User: An antibody Fv covers a largely helical surface of glutaredoxin-1 from Trichuris, along with some adjoining loop.

Target: MSDAMSFVKKLISSKKVVVFTKRSCPYCANVVKVLSFYDLPEDNFEVIDLEDRPDYDAIMGSLKELTGARTVPRVFINEKSIGGSTDLDKIHKSGELGRMLEDLGLTS

Starting design: VH: EVKLQESGGGLVQPGGSLKLSCATSGFTFSSKRMYWVRQTPEKRLEWVAYINSNGSLKYYPDTVKGRFTISRDNAKNTLYLQMSRLKSEDTAMYYCARPEYPNVLVYWGQGTTVTVSS VL: DIVLTQSPSSLSASLGDTITITCHASQNIYDFLSWYQQKPGNIPKLLIYKASKLQTGVPSRFSGSGSGTGFTLTISSLQPEDIATYYCQQNLEIIGTFGGGTKLEIK

Predicted structure:
Amino acid sequence: MSDAMSFVKKLISSKKVVVFTKRSCPYCANVVKVLSFYDLPEDNFEVIDLEDRPDYDAIMGSLKELTGARTVPRVFINEKSIGGSTDLDKIHKSGELGRMLEDLGLTS
Amino acid sequence: EVKLQESGGGLVQPGGSLKLSCATSGFTFSSKRMYWVRQTPEKRLEWVAYINSNGSLKYYPDTVKGRFTISRDNAKNTLYLQMSRLKSEDTAMYYCARPEYPNVLVYWGQGTTVTVSS
Amino acid sequence: DIVLTQSPSSLSASLGDTITITCHASQNIYDFLSWYQQKPGNIPKLLIYKASKLQTGVPSRFSGSGSGTGFTLTISSLQPEDIATYYCQQNLEIIGTFGGGTKLEIK
Repeated sequence: MSDAMSFVKKLISSKKVVVFTKRSCPYCANVVKVLSFYDLPEDNFEVIDLEDRPDYDAIMGSLKELTGARTVPRVFINEKSIGGSTDLDKIHKSGELGRMLEDLGLTS
Repeated sequence: EVKLQESGGGLVQPGGSLKLSCATSGFTFSSKRMYWVRQTPEKRLEWVAYINSNGSLKYYPDTVKGRFTISRDNAKNTLYLQMSRLKSEDTAMYYCARPEYPNVLVYWGQGTTVTVSS
Repeated sequence: DIVLTQSPSSLSASLGDTITITCHASQNIYDFLSWYQQKPGNIPKLLIYKASKLQTGVPSRFSGSGSGTGFTLTISSLQPEDIATYYCQQNLEIIGTFGGGTKLEIK
């Protein structure tokens, strides 16, 4: 537990935009597509693929503890939990995501 | 100041090929996504191709998909459009464009004319 | 595909007039709309982005409004240099479609 939580917290802090995904998940593909709209700098954007990881259940348990949800995708921006695909889509279409990323200096 | 200059247009027969170039200066080219847009003789504006900053993501409308390829050389600050199997409906002025906000076309080149005629 | 329909296709007006041009989107595009001006013989130039935000260097007699599916470009105190074709573009998608254009002539 503490190893998985430590790993998850390290990843969330490693880049400004971090998404936990599985490559087989259509909602995860949609999140990546929405974020590609902003053409984020590679050194500020990380997509974590959890497919086939032996520690998958431990990682998802840690994400549930942090966010209240045990599902992918899980989106973090500047270490803040944004939620999943529906949550990201909503703030994208409202313009909030664009403002958030601009404030972080991440839009190109 | 941002400068974009297209080249490589000309007269070509149907079925032919052309490669357009867009030389850029005045900004960090490798950090910016780029577009090709064309204007038909009827003055309609049409998006033709999109490429993200590192070239890993490319999009095309169905009208040119499979015939046109966008590419970039970030070391040379140059954008390209390879056009193959050209048709008369590809006759247009071709512009490269650099967006802001983040996909609004703020900077446009002067354009290069492609004429597809037998 | 998101279709943008501009009205009118052409317009003739007098110096000093206030004119409006409309752009209708086939589906909700929120405020993801921009307006461009193309003077005869020139390249397109951005006027308005995000439906209502004026691009730097554009005179304040240009304004944009609307959201959802209906958008308007307004030009007040029409000047001779405003002779141009005006285009809208949706920016909701990475690959934004354009309206068909509105040609403005001055009597």

What holds them together?

Expert: VH P102, VH N103 and VL I94 gather around target F37, with the proline also touching target Y38. VH R33 hydrogen-bonds to the backbone of both aromatic residues, VH S53 bonds to target D39, and VL Y30 and F32 lie against target K93. Numbering runs sequentially along each chain. All structures and outcomes here come from computational predictions assessed at the interface, rather than from measurements.

User: My colleague thinks VL E93Y binds more poorly than the starting design. Is that true?

Expert: Yes, it is predicted to bind far more poorly. The CDR-L3 glutamate only grazes target F37, yet with tyrosine there, no reliable bound arrangement emerges. So faint a contact doesn't explain the drop. The starting design stays.

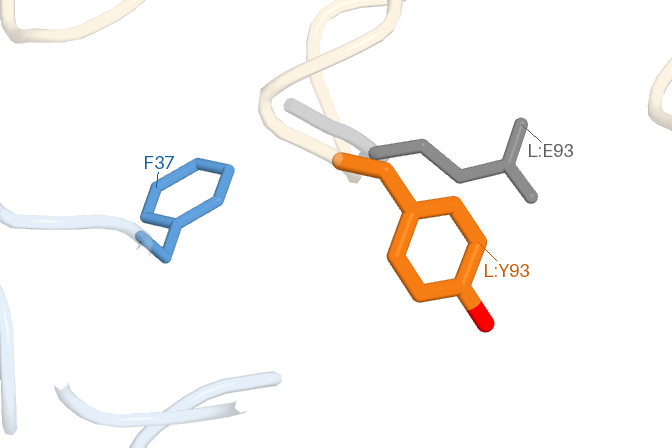
VL E93Y is overlaid on the earlier pose near target F37, with the old side chain gray, the new one orange and the target blue. Each close-up shows one of several predicted models, with close polar atoms joined by dashes; the text counts only contacts that most of the models share.

User: Does VL I94V compromise binding?

Expert: Yes, predicted binding falls sharply. This CDR-L3 isoleucine rests on target F37, and the valine variant cannot be placed with confidence. Valine is one carbon smaller and may cover the ring less well, so isoleucine stays.

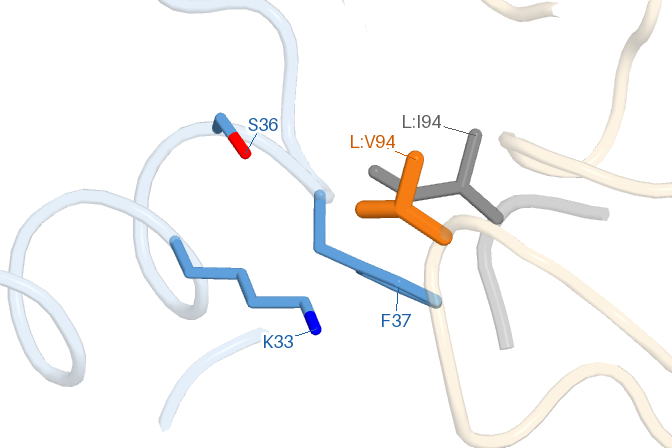
VL I94V is shown with target K33, S36 and F37.

User: Does the antibody bind better with VH S56I and VH P102L?

Expert: No, the prediction is worse, and neither is kept. VH S56 in CDR-H2 has no consistent target contact, while VH P102 in CDR-H3 meets target F37 and Y38. The variant's pose is uncertain. Losing proline may loosen the loop, but this round cannot separate the substitutions.

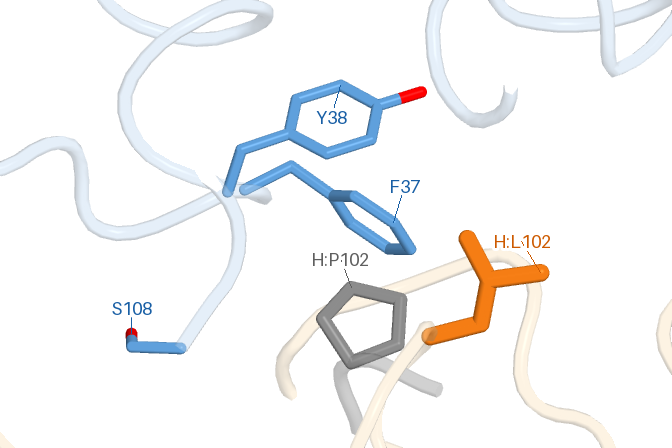
VH P102L is overlaid on the earlier pose beside target F37, Y38 and S108.

User: My colleague expects weaker binding from VH Y59R. Do you agree?

Expert: Yes, modelled binding is much weaker, so it is dropped. The CDR-H2 tyrosine has no steady partner in this design, and arginine leaves the docking unresolved. The contacts give no explanation, though a positive charge near target K33 could be unwelcome.

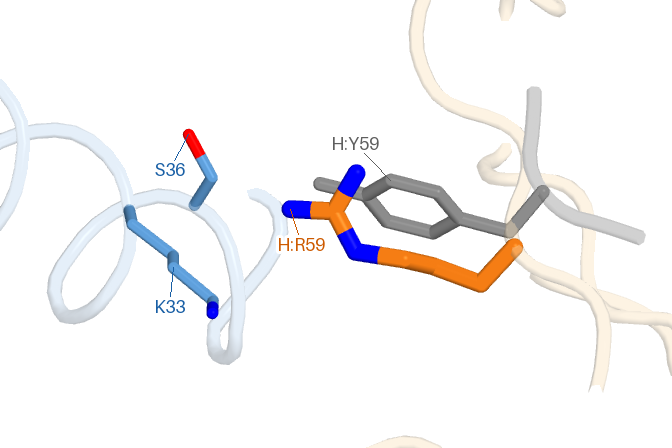
VH Y59R is shown with target K33 and S36.

User: Do VH V104L and VL E93Y together compromise binding?

Expert: No, they bring a large predicted improvement and become the best design so far. Where glutamate merely brushed target F37, VL Y93 lies against target V34, D89 and H92 and hydrogen-bonds to D89. A ring tipped with a hydroxyl suits that mixed nonpolar and acidic patch.

Elsewhere, VH L57 gains contact with target V32, and VH Y101 with target Y38. VH R33 trades its contacts with target Y38 for a salt bridge to target D39, while VH S53 loses its backbone bond to that aspartate.

Neither valine nor leucine at VH 104 steadily touches the target. Since the tyrosine alone fares badly, leucine may shape CDR-H3 so that the tyrosine can settle. Leucine's effect alone is unknown.

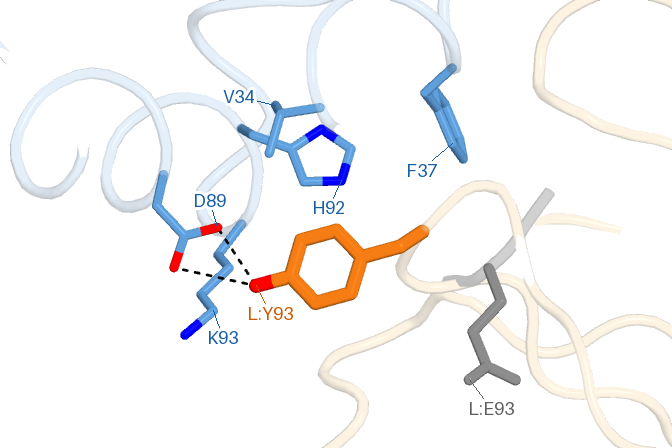
VL E93Y is shown with target V34, F37, D89, H92 and K93.

User: Is binding better with VL Y30I added?

Expert: No, it is computed to be far worse. The CDR-L1 tyrosine leans on target K93, and isoleucine yields no dependable pose. A flat ring probably supports lysine's long side chain better than a branched group does. Tyrosine stays.

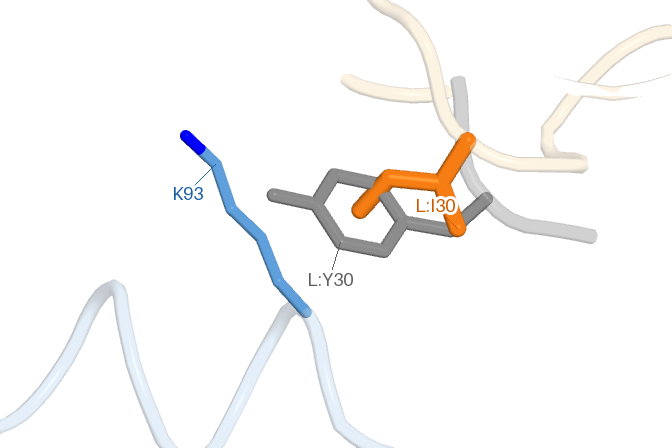
VL Y30I is shown with target K93.

User: My colleague suspects VL I95D binds more poorly than the best design so far. What is your view?

Expert: It is predicted to bind more strongly, and it carries forward. The CDR-L3 isoleucine hardly reaches target K33, whereas aspartate forms a salt bridge with it. VH Y50 also comes to rest on target S36 and bonds to its backbone. Replacing a marginal hydrophobic contact with a charge pair plausibly explains the gain.

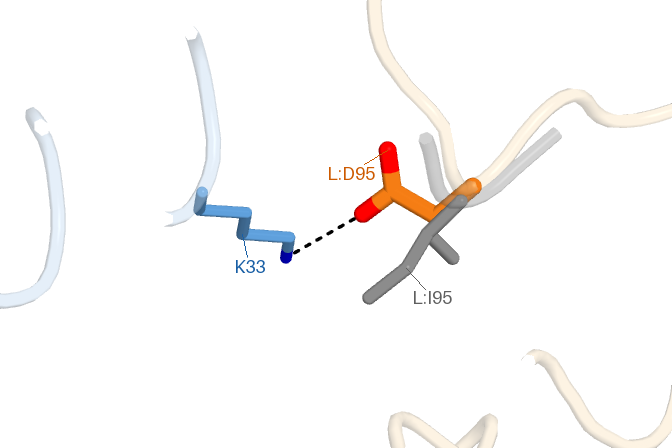
VL I95D is shown with target K33.

User: Does VL Y93H compromise binding?

Expert: Yes, severely, according to the prediction, so tyrosine remains. It spans target V34, D89 and H92, while the histidine variant has no trustworthy placement. The shorter ring may be unable to fill that patch and still reach the aspartate.

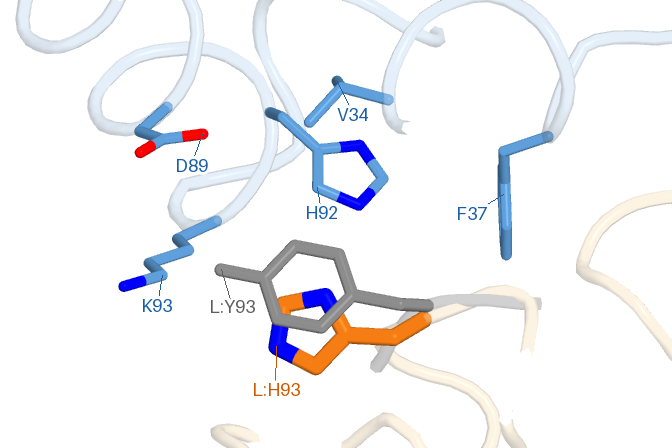
VL Y93H is shown with target V34, F37, D89, H92 and K93.

User: Does the antibody bind better with VH P102D?

Expert: No, expected binding is worse, and proline is retained. Aspartate still touches target F37, but neighbouring VH Y101 loses its packing against target Y38, E102 and T107. This suggests that the rigid proline helps position the residue next to it.

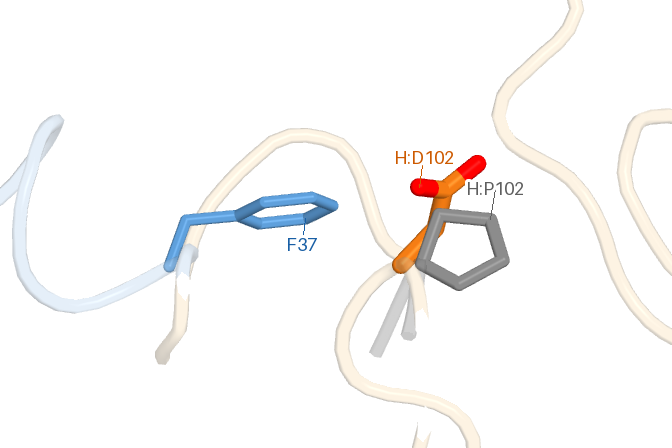
VH P102D is shown with target F37.

User: Is it true, as my colleague believes, that VH R33A weakens binding?

Expert: No, predicted binding is stronger, making this the best design so far. By now the CDR-H1 arginine bonds to the backbone of target S36 and F37 and lies against target D39. Alanine gives those up, keeping only the hydrogen bond from its own backbone to D39. Lost contacts don't explain a gain, but confining a long, charged side chain may cost more than it returns.

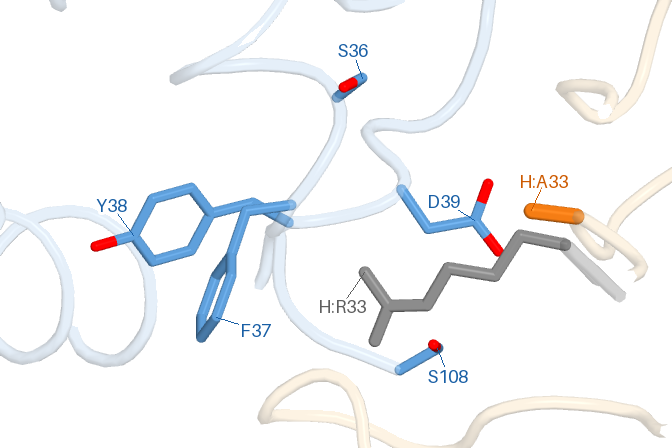
VH R33A is shown with target S36, F37, Y38, D39 and S108.

User: Does VH P102I compromise binding relative to that design?

Expert: Yes, the computed loss is large, and proline stays. It sits against target F37, whereas isoleucine gives no convincing complex. Hydrophobicity alone seems insufficient here, which again points to proline's shape and its restraint on the backbone.

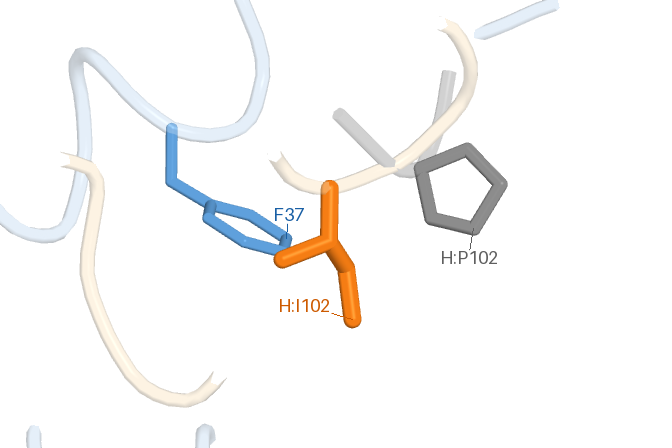
VH P102I is shown with target F37.

User: Does VH N103S make binding better?

Expert: No, modelled binding is far worse, so it is set aside. This CDR-H3 asparagine also touches target F37, and the serine variant's position is unclear. Serine may be too short to reach the ring or support the loop.

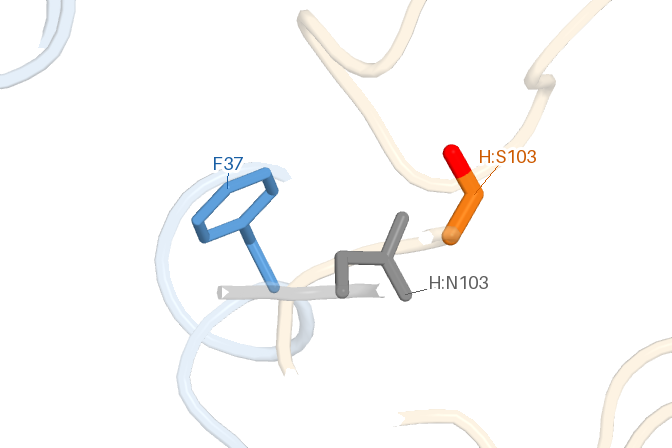
VH N103S is overlaid on the earlier pose beside target F37.

User: My colleague thinks VL Y93E binds more poorly. Is that so?

Expert: Yes, far more poorly in the prediction, and it isn't kept. Tyrosine covers target V34 and H92 and bonds to target D89, while glutamate produces no credible pose. It removes the ring and would probably put a negative charge beside that aspartate.

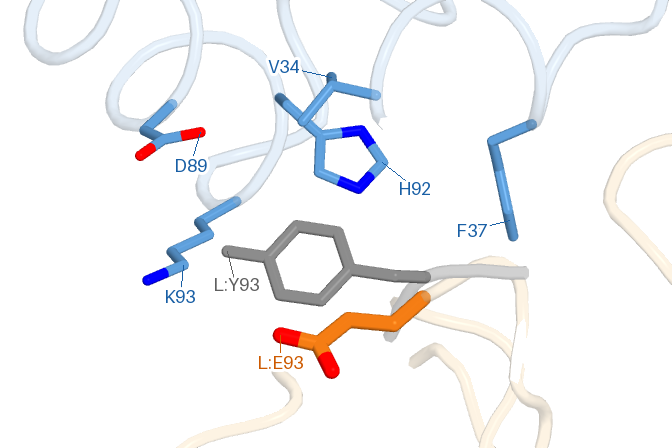
VL Y93E is shown with target V34, F37, D89, H92 and K93.

User: Do VH Y101D and VL Y30F compromise binding?

Expert: Yes, predicted binding drops steeply, so both tyrosines remain. VH Y101 in CDR-H3 lies against target Y38, E102 and T107 and hydrogen-bonds to E102, while VL Y30 meets target K93. The variant cannot be reliably positioned. Aspartate may repel the target's glutamate, but the lost hydroxyl at VL 30 could matter too, and neither substitution is isolated.

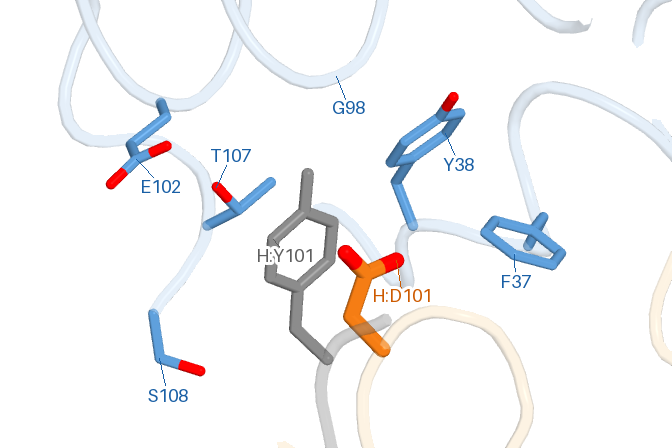
VH Y101D is shown with target F37, Y38, G98, E102, T107 and S108.

User: Does the antibody bind better with VL L92W?

Expert: No, it is expected to bind much worse, and leucine stays. This CDR-L3 residue bonds to target H92 through its backbone, and tryptophan leaves the binding mode in doubt. Its bulk may push that backbone out of position.

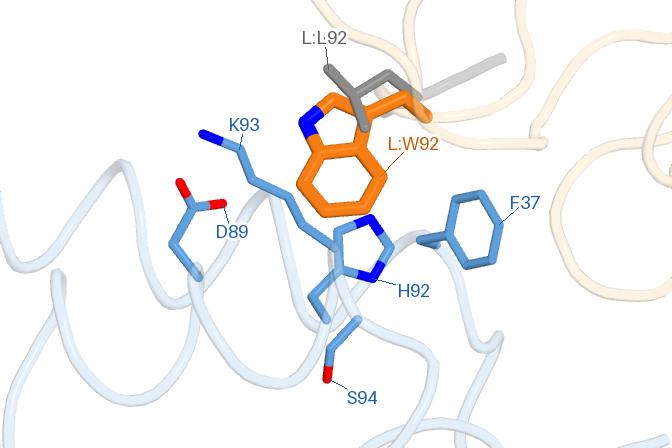
VL L92W is overlaid on the earlier pose beside target F37, D89, H92, K93 and S94.

User: Which design is best overall?

Expert: The one carrying VH R33A, VH V104L, VL E93Y and VL I95D. It is predicted to bind far better than the start, with a confidently modelled interface.

Final design: VH: EVKLQESGGGLVQPGGSLKLSCATSGFTFSSKAMYWVRQTPEKRLEWVAYINSNGSLKYYPDTVKGRFTISRDNAKNTLYLQMSRLKSEDTAMYYCARPEYPNLLVYWGQGTTVTVSS VL: DIVLTQSPSSLSASLGDTITITCHASQNIYDFLSWYQQKPGNIPKLLIYKASKLQTGVPSRFSGSGSGTGFTLTISSLQPEDIATYYCQQNLYIDGTFGGGTKLEIK

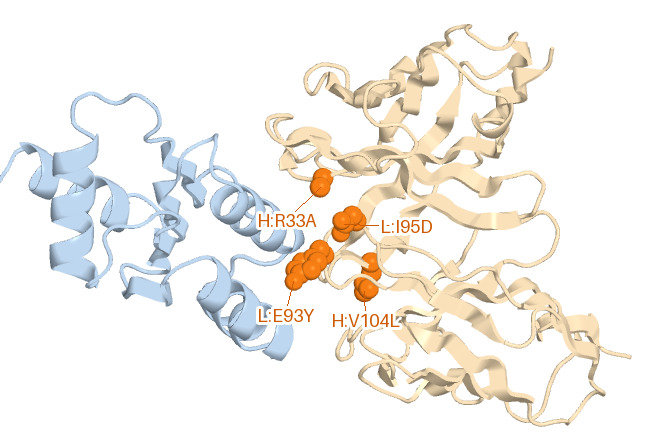
The whole final complex shows the target in pale blue and the binder in pale orange, with side chains that differ from the start as orange spheres.

User: What does this target want from a binder?

Expert: The predictions favor a close fit around target F37, with proline at VH 102, asparagine at VH 103 and isoleucine at VL 94. They favor aromatic rings on either side: VL Y30 and F32 against target K93, VH Y101 bonding to target E102, and VL Y93 bonding to target D89, in the company of VH L104. An acidic side chain at VL 95 suits target K33, and a small one at VH 33 suffices where the backbone meets target D39.

They disfavor replacing the proline, shortening the other side chains around target F37, exchanging the interface tyrosines for smaller or charged residues, and putting a bulky ring at VL 92.